A helical minibinder on the sheet of a phage tail terminator protein

An exposed β-sheet poses a particular problem of recognition. Its nonpolar side chains lie spread among charged and polar ones, so a partner must cover the former without stripping water from the latter and leaving them unpaired. The phage tail terminator protein from Corynebacterium presented such a surface to a 64-residue minibinder. All structures and binding effects described here came from computation rather than measurement.

Target sequence: MTIKPYDHTDLAGPLAEYLHSAGVVQDPHKTQVSDALTPAIFVGQLPDEPTVAVSIITVQEQVQDVHDAQPTMTFMIVGRSEQEQPLELDKLMGRIYQALQHRDTRFQLTADRELAYCHRALTGAAVQDENRRYRRVDTYQARVMVPKHMKNH

Starting binder: MDFFFADFFNQNFETLKERIKVILKAFDDNPELALRYLNPFLSKFPSSGQKKLTKALDEVLRSR

Folding the sequences together gives this model.
């Protein structure tokens, strides 16, 4: 199957790069700051700073068919706002939605990663944390296409 | 009940636990915050669904 574990179903990095290229988040490879219009982007648990940030968390689900090279993957977008700013959080999550929502069309995340579709499956309510900042989790589902470099191998 | 909500939470038990682990991570592994997020969905389930979700959450919390 694979000599080196290149996992084309690991979407977190490609998603972060795509969202940056779409202009909705900061560069994940540089120092990031709190910015209400262009949030910082992370993978996994949000750090305490910067305050305005989003993160991509993939769900490790049992694959129904281990031979399916084009599985449907579930991931969550976690967003956090400035203190006591739930409306700004909704706007930030809305910009992420506009970039990611491709219900019936394929789109290219990166040069080597294409999705058959991506759609928001669940919208969460904002929850205020102990620091009076709001968090919201939206759940997305996407079907991964086999990258061209892996075909005919 | 929202179709997407029902589909997301009405999975086999192991899948549900993995989704709950991600929700906990999204809220700094803080069960109080995760419950505030989950509670609106819980109230929309019938009793059997509420028990399943609660059991899954309890098992995840015990495994930490």
């Amino acid at each position: 199957m694979t000599i080196k574990p290149y996992d084309h179903t690991d979407l977190a990095g490609p998603l972060a790069e795509y969202l940056h290229s779409a202009g909705v988040v900061q560069d994940p490879h540089k120092t990031q700051v709190s910015d209400a219009l262009t949030p910082a982007i992370f993978v996994g648990q949000l750090p305490d700073e910067p305050t305005v940030a989003v993160s991509i968390i993939t769900v490790q689900e049992q694959v129904q068919d281990v031979h399916d090279a084009q599985p449907t993957m579930t991931f969550m977008i976690v967003g956090r706002s400035e203190q006591e700013q739930p409306l700004e959080l909704d706007k930030l999550m809305g910009r992420i939605y506009q970039a990611l929502q491709h219900r019936d069309t394929r789109f290219q995340l990166t040069a080597d990663r294409e999705l058959a579709y991506c759609h928001r499956a669940l919208t969460g309510a904002a929850v205020q944390d102990e620091n009076r900042r709001y968090r919201r989790v939206d759940t997305y589902q996407a079907r991964v296409m086999v990258p061209k470099h892996m075909k005919n191998h | 009940m929202d179709f997407f909500f029902a589909d997301f939470f009405n999975q086999n038990f192991e899948t549900l636990k993995e989704r709950i682990k991600v929700i906990l991570k999204a809220f700094d592994d803080n069960p109080e915050l995760a419950l505030r997020y989950l509670n609106p969905f819980l109230s929309k389930f019938p009793s059997s669904g509420q028990k399943k979700l609660t059991k899954a959450l309890d098992e995840v919390l015990r495994s930490r």

Below, target residues are labelled as such, and all others belong to the binder. In the starting model, helix 2 laid V22, I23, A26 and F27 across a patch that included target I57, M76, V78 and V137. On either side, R19 formed a salt bridge with target E61, and D28 with target R135. Phenylalanines from helices 1 and 3 gathered around target L122. Each round introduced mutations into the best design so far, called the reference, which at first was the starting binder.

With F4H/F8H/F27M/N30F in place in round 1, the target was predicted to be engaged far worse than by the reference. The variant could not be placed reliably, so its contacts were unknown. F8 had covered target M76, L122 and T139, and F27 had rested against target V127, R135 and V137. Trading those rings for polar histidine and flexible methionine plausibly mattered more than changing the peripheral F4 and N30.

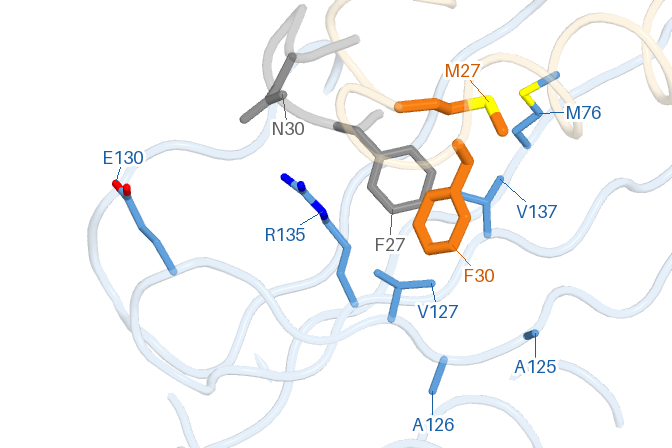
F27M and N30F near target V127, E130, R135 and V137, with old side chains in gray, new ones in orange and target residues in blue. In every panel, a dashed line is a polar contact in that particular model; some don't hold up in repeat predictions, and the text doesn't count them.

The A26W/R36T variant of round 2 was expected to bind far less avidly than the reference, and no dependable binding mode emerged. A26 had sat against target V78 while its backbone hydrogen-bonded to target R135, a close approach that probably left no room for an indole. Threonine was also much shorter than R36, which had reached target V127 and the backbone of target Q128.

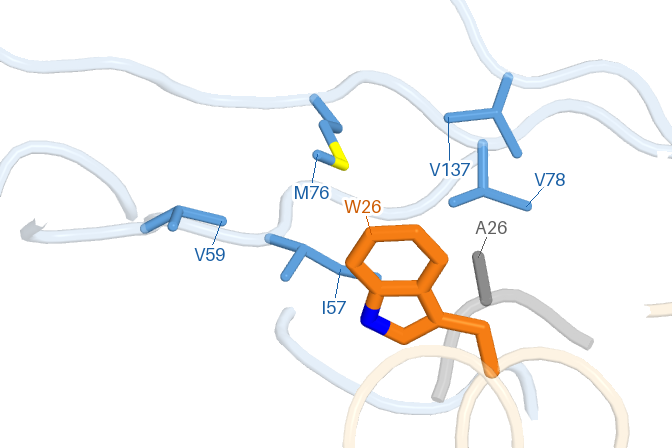
A26W among target I57, M76, V78 and V137.

For F4W/A26D/D28N/L33S, in round 3, predicted binding deteriorated sharply, and the complex was left undefined. In the old arrangement, D26 would have pressed a carboxylate against nonpolar target V78, while neutral N28 could not have kept the salt bridge to target R135. Serine also offered less surface than L33 to target D129.

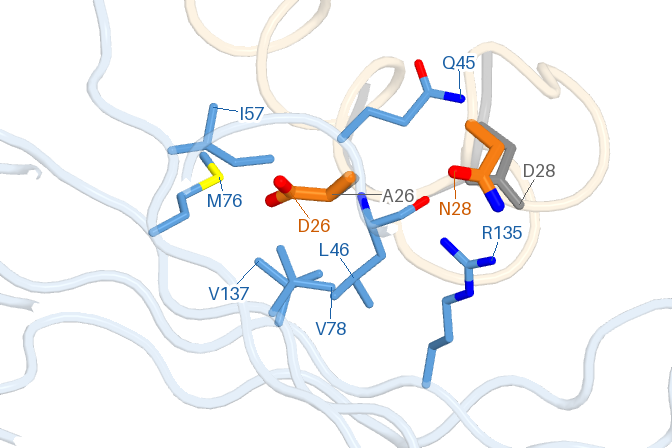
A26D and D28N laid onto the earlier design's pose, near target Q45, V78 and R135.

In round 4, E18W/I23R/L33F/Y37R strongly disfavored modelled binding, and the binder found no convincing position. I23 had leaned on target M76, and Y37 had covered target G124 and V137. Arginines there would have had to shed water with no acidic partner in return, a likely penalty, although the new aromatic groups at 18 and 33 could also have interfered.

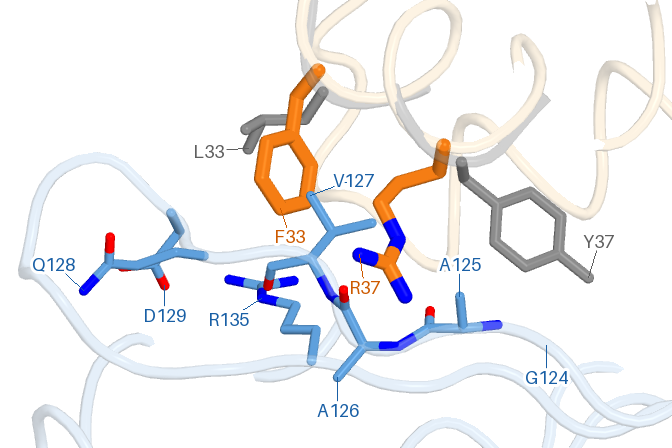
Y37R and L33F laid onto the earlier design's pose, beside target G124, V127 and D129.

With R36H/Y37F in round 5, computed engagement of the target fell far below that of the reference. H36 still met target V127 but lacked arginine's hydrogen bond to the backbone of target Q128. Without its hydroxyl, the ring at 37 lay against target L122 instead of target G124 and V137. Either change could have been responsible, and even a conservative exchange had been accompanied by a change of partners.

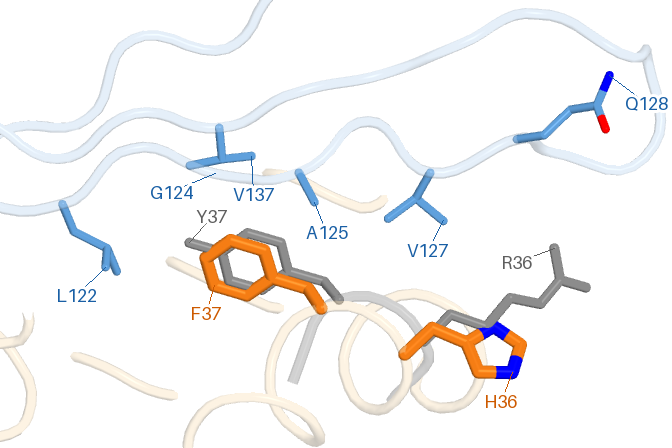
Y37F and R36H with target L122, G124, V127, Q128 and V137.

The E18D/A26V variant of round 6 was predicted to bind much less avidly than the reference. The shorter D18 no longer held target Q60. V26 kept alanine's contacts, but its neighbors adjusted: V22 left target V59, and K25 exchanged its packing against target G44 and Q45 for a backbone hydrogen bond to the latter. F8 gained target T74. The branched valine may have nudged helix 2 out of its seat.

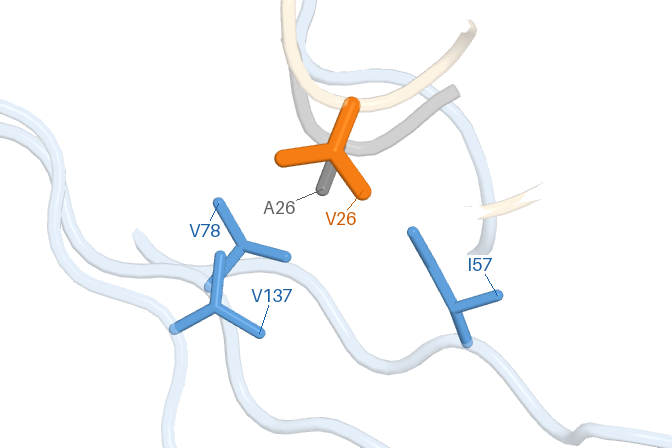
A26V beside target I57, V78 and V137.

For V22A/R36E, in round 7, predicted binding improved, and this variant became the reference. V22 had touched target I57, V59 and M76, whereas A22 retained only the methionine. E36 stayed against target V127 without the hydrogen bond to target Q128, which was evidently dispensable here. These diminished contacts did not explain the gain. A smaller residue at 22 may have let the helix settle more comfortably, but neither mutation was tested alone.

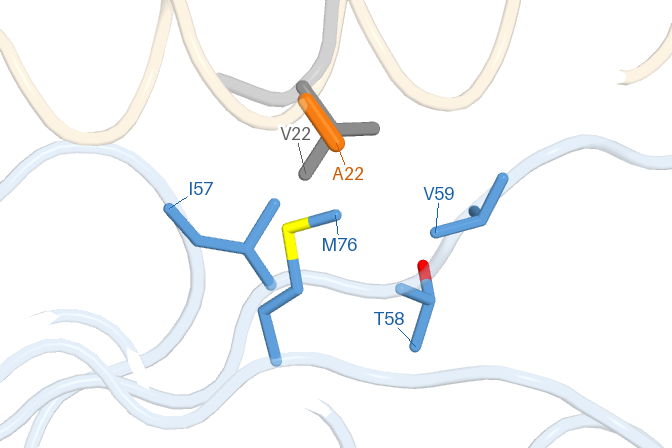
V22A facing target I57, V59 and M76.

In round 8, F4W/N30E had an essentially neutral influence on computed binding and was not retained. In the new reference, F4 lay against target H119 and A121, and N30 hydrogen-bonded to target E130. W4 made no lasting contact, and E30 brought its negative charge close to that same target glutamate. Both changes looked unfavorable, so their tolerance suggested that these rim contacts contributed little.

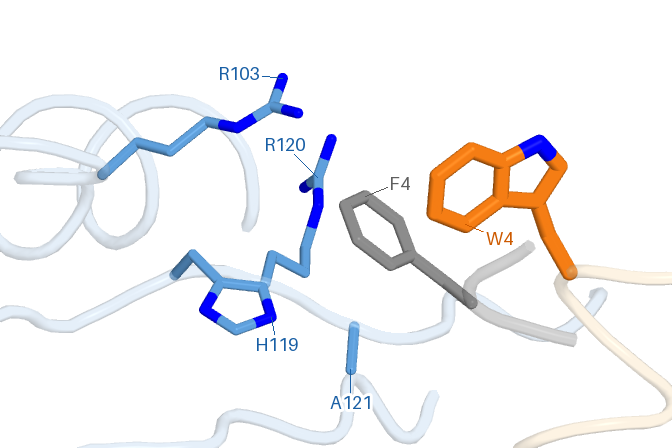
F4W near target H119, R120 and A121.

With F4R/F5W/D28E/F41K in place in round 9, the target was expected to be engaged far more poorly than by the reference. No trustworthy structure resulted. F5 and F41 had both bordered target L122, and a bulkier ring together with a charged lysine probably disrupted that nonpolar cluster. E28 kept its charge but lengthened the side chain that had paired with target R135.

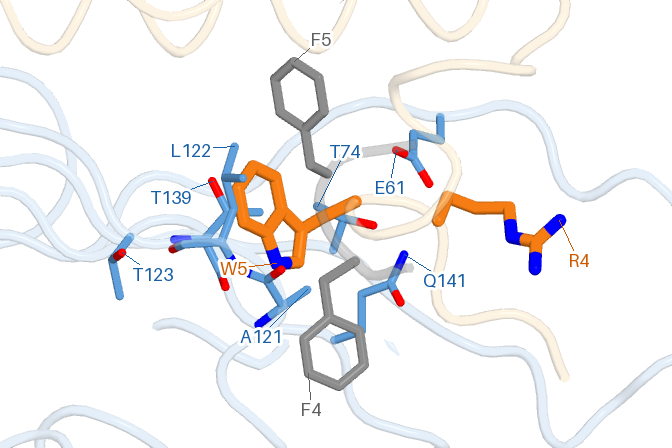
F4R and F5W laid onto the earlier design's pose, near target A121, L122 and T123.

The F4G/D7K/K25L/L57F variant of round 10 was predicted to bind more avidly than the reference and replaced it. L25 met target G44, Q45 and I57, just as lysine had, but could cover them without bringing a charge near the isoleucine. That offered a plausible, unproven source of the gain. G4 only grazed target A121 and L122, and F5 loosened from target L122. Positions 7 and 57 had no persistent target contact before or after, though indirect effects remained possible.

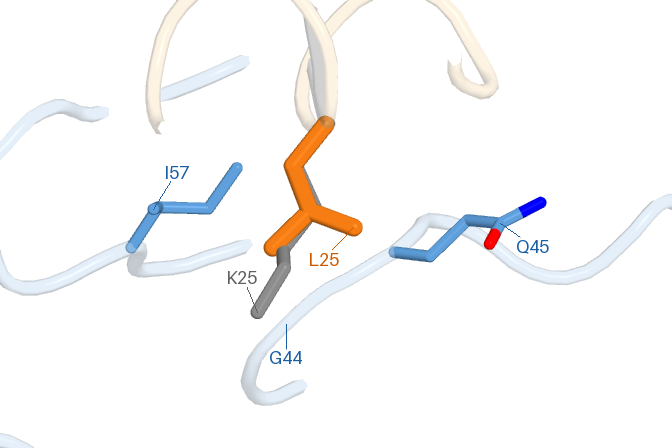
K25L against target G44, Q45 and I57.

For D2Q/R19K/L25K/L33R, in round 11, modelled binding deteriorated greatly, and the binder shifted on the target. K19 merely brushed target V59, losing the salt bridge to target E61 despite keeping a positive charge. The restored K25 touched target Q45 and made a backbone hydrogen bond to target R135, but missed target I57. R33 lay on target V127 instead of target D129, and position 2 stayed free. Arginine's reach at 19 may have helped fix the helix in register.

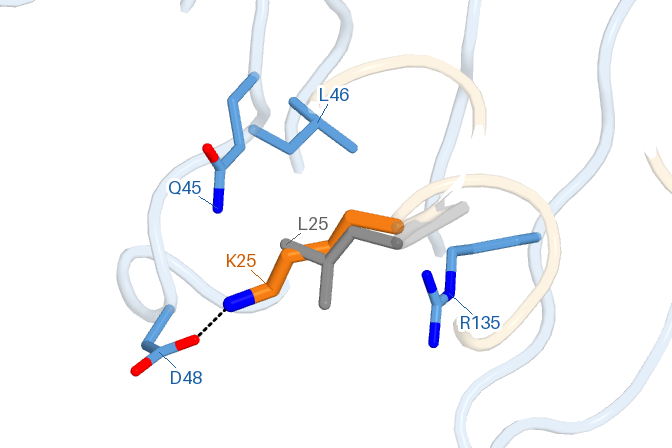
L25K near target Q45, L46 and R135, with the old binder laid onto the new pose.

In round 12, G4K/E18N/A26Y/Y37N weighed heavily against predicted binding and left the binder's placement uncertain. Tyrosine at 26 again demanded space over target V78 that was probably unavailable. Meanwhile, a small polar asparagine was unlikely to replace the ring of Y37 over target G124 and V137, and N18 may have fallen short of target Q60.

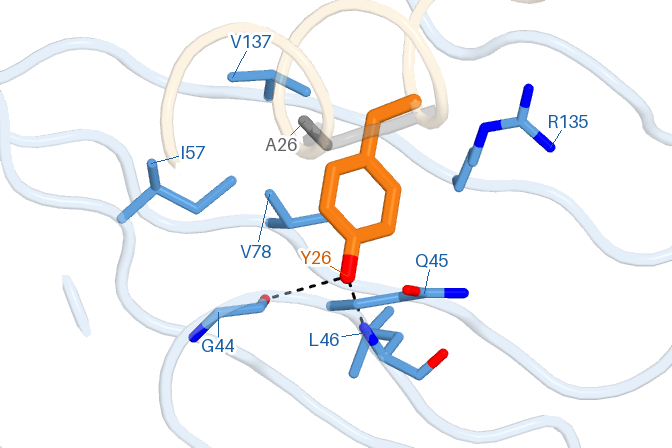
A26Y among target I57, V78, R135 and V137.

With S48E/S63A in round 13, the target was predicted to be engaged about as well as by the reference, which was kept. Both positions lay in helix 4 and made no sustained contact with the target in either form, consistent with their indifference to an added charge and a lost hydroxyl.

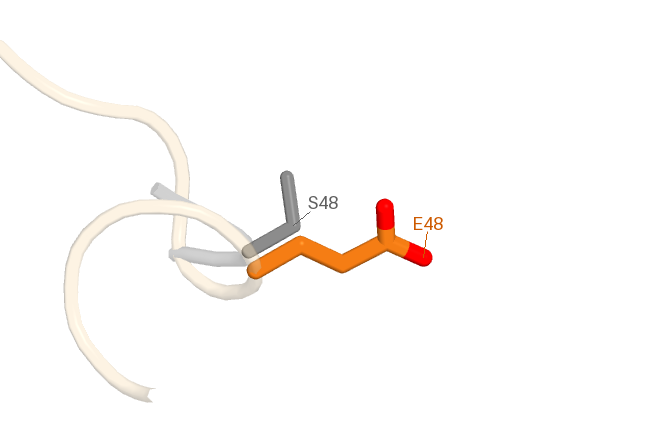
S48E, with no target residue close enough to be drawn.

The R19M/F27I variant of round 14 was expected to bind far less avidly than the reference. Uncharged M19 gave up the salt bridge to target E61 and only skimmed target V59 and M76. I27 scarcely reached target R135, where phenylalanine had spanned target V127, R135 and V137. Hydrophobicity alone seemed no substitute for a broad, flat ring, although the cost could not be divided between the mutations.

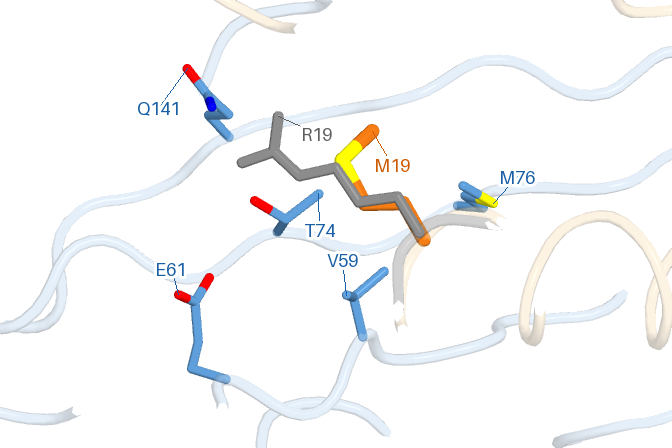
R19M near target V59, E61 and M76.

For M1E/G4Y/F8S/D28W, in round 15, computed binding declined steeply. S8 abandoned target L122 and T139, F9 also left target L122, and E36 left target V127. W28 lay against target Q45 and kept the hydrogen bond that D28 made to it in the reference, but lost the salt bridge to target R135. D29 took over that pairing while approaching the like-charged target D129, and Y37 gained target V127. E1 and Y4 found no stable partners. The new contacts apparently could not repay the losses.

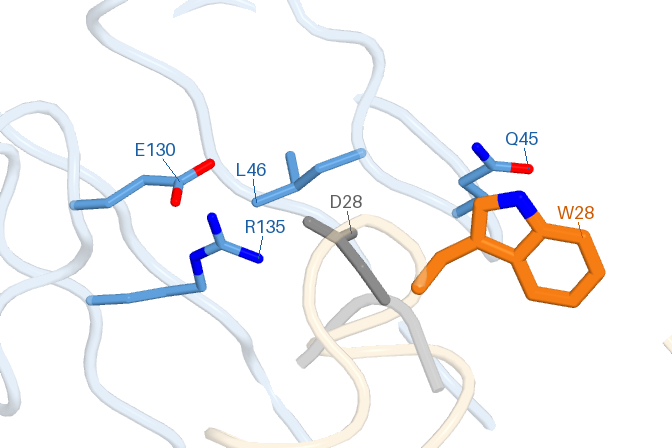
D28W beside target Q45, L46 and R135.

In round 16, F5I/F9R/A26W/F27L strongly disfavored predicted binding, and no credible complex was obtained. Two regions were plausibly disturbed together. Arginine put a charge where F9 had met target L122, while helix 2 acquired a large ring opposite target V78 and lost the one that had covered target V127 and V137.

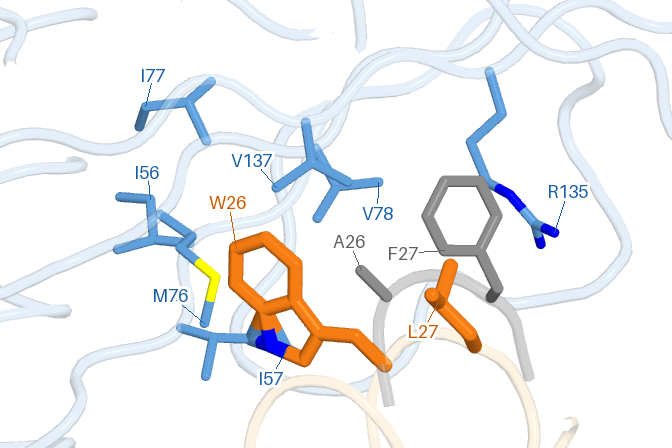
A26W and F27L with target I57, M76, V78, R135 and V137.

With M1S/N12S in round 17, modelled engagement roughly matched that of the reference, and the mutations were not carried forward. M1 had no regular partner, and N12, in a loop, had only a glancing contact with target Q64. Neither serine held on to the target, so little seemed to have been at stake.

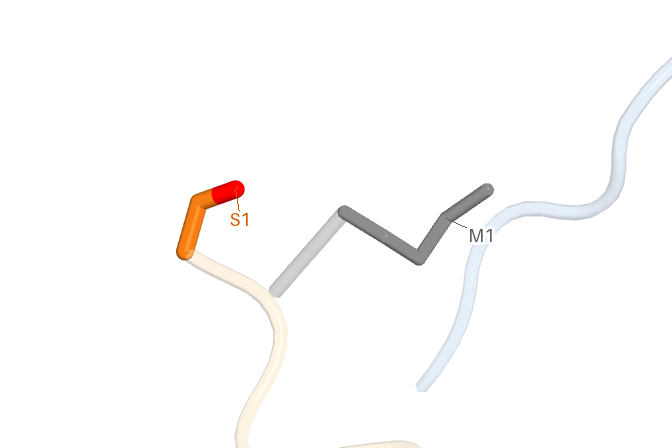
M1S, with the old binder laid onto the new pose and no target residue near enough to be drawn.

The D2S/N12D/N30G/L33I variant of round 18 was predicted to bind much more weakly than the reference. I33 lost leucine's packing against target D129 and hardly reached target V127. Light contacts from positions 12 and 30 disappeared, and position 2 remained free. D28 gained packing against target Q45, while D29 paired with target R135 but neared the negative target D129. A flexible glycine and a β-branched isoleucine may together have rearranged the loop leading into helix 3.

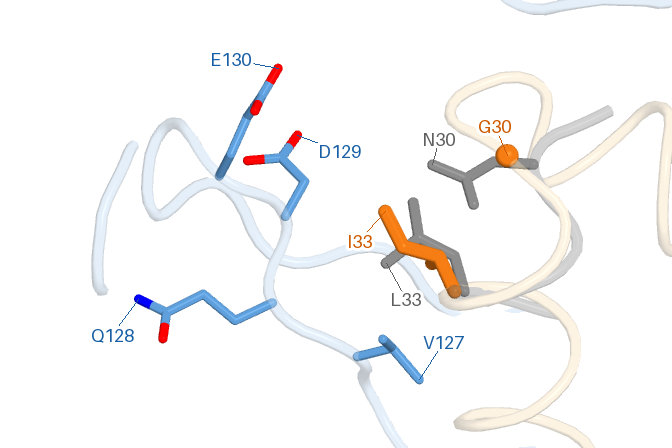
L33I and N30G along target V127, Q128, D129 and E130.

For D28E/L33K, in round 19, predicted binding deteriorated, though less severely than in the preceding round. E28 preserved the salt bridge to target R135 and lay against target Q45 and R135, but lost the hydrogen bond to the glutamine. K33 hydrogen-bonded to the backbone of target Q128 instead of resting on target D129. The shorter acid and the nonpolar leucine, taken together, appeared to fit this edge better.

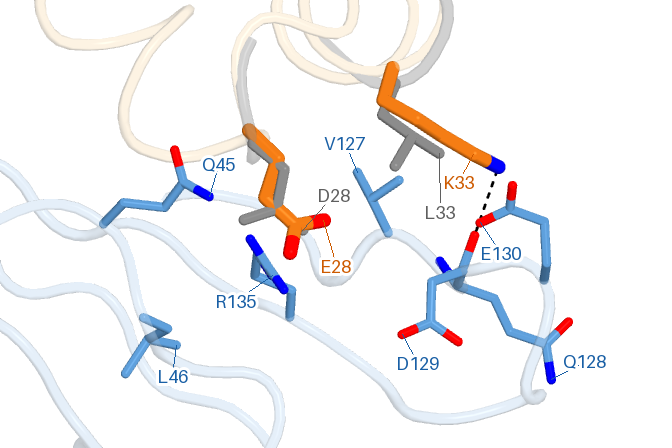
D28E and L33K near target Q45, Q128, D129 and R135.

The best design overall was therefore the one from round 10, carrying F4G/D7K/V22A/K25L/R36E/L57F relative to the start. It was predicted to bind better than the starting binder, and its interface was modelled with confidence.

Final binder: MDFGFAKFFNQNFETLKERIKAILLAFDDNPELALEYLNPFLSKFPSSGQKKLTKAFDEVLRSR

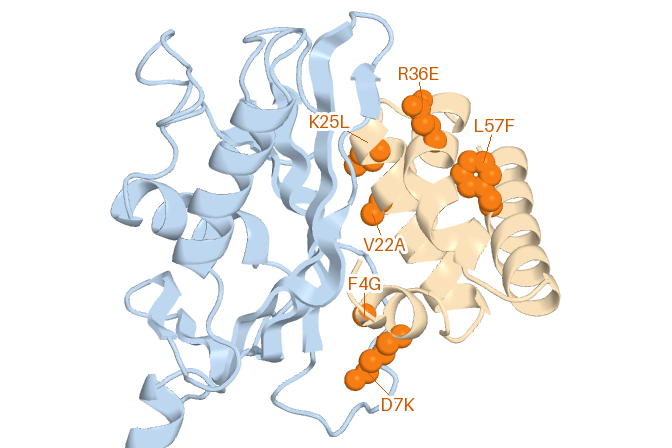
The whole final complex, with the target in pale blue, the binder in pale orange and side chains that differ from the start as orange spheres.

The predictions favored a closely fitting nonpolar face bordered by specific charge pairs, although every preference was inferred from mutations made in groups. On helix 2, this meant small alanines at 22 and 26 over target M76 and V78, aliphatic I23 and L25 against target M76 and I57, and aromatic F27 across target V127, R135 and V137. On the flanking helices, they favored F8, F9 and F41 around target L122, Y37 over target G124 and V137, and leucine at 33. At the borders, they favored arginine at 19 for target E61 and aspartate at 28 for target Q45 and R135. Positions 1, 4, 12, 48 and 63 accepted at least some substitutions.

Chief among the changes to avoid was anything larger than alanine at 26, since every such variant was predicted to bind far worse. The predictions also argued against placing charges on the nonpolar patch, removing the rings at 8, 27 or 37, and assuming that a side chain of similar charge or size would keep the contacts of the one it replaced.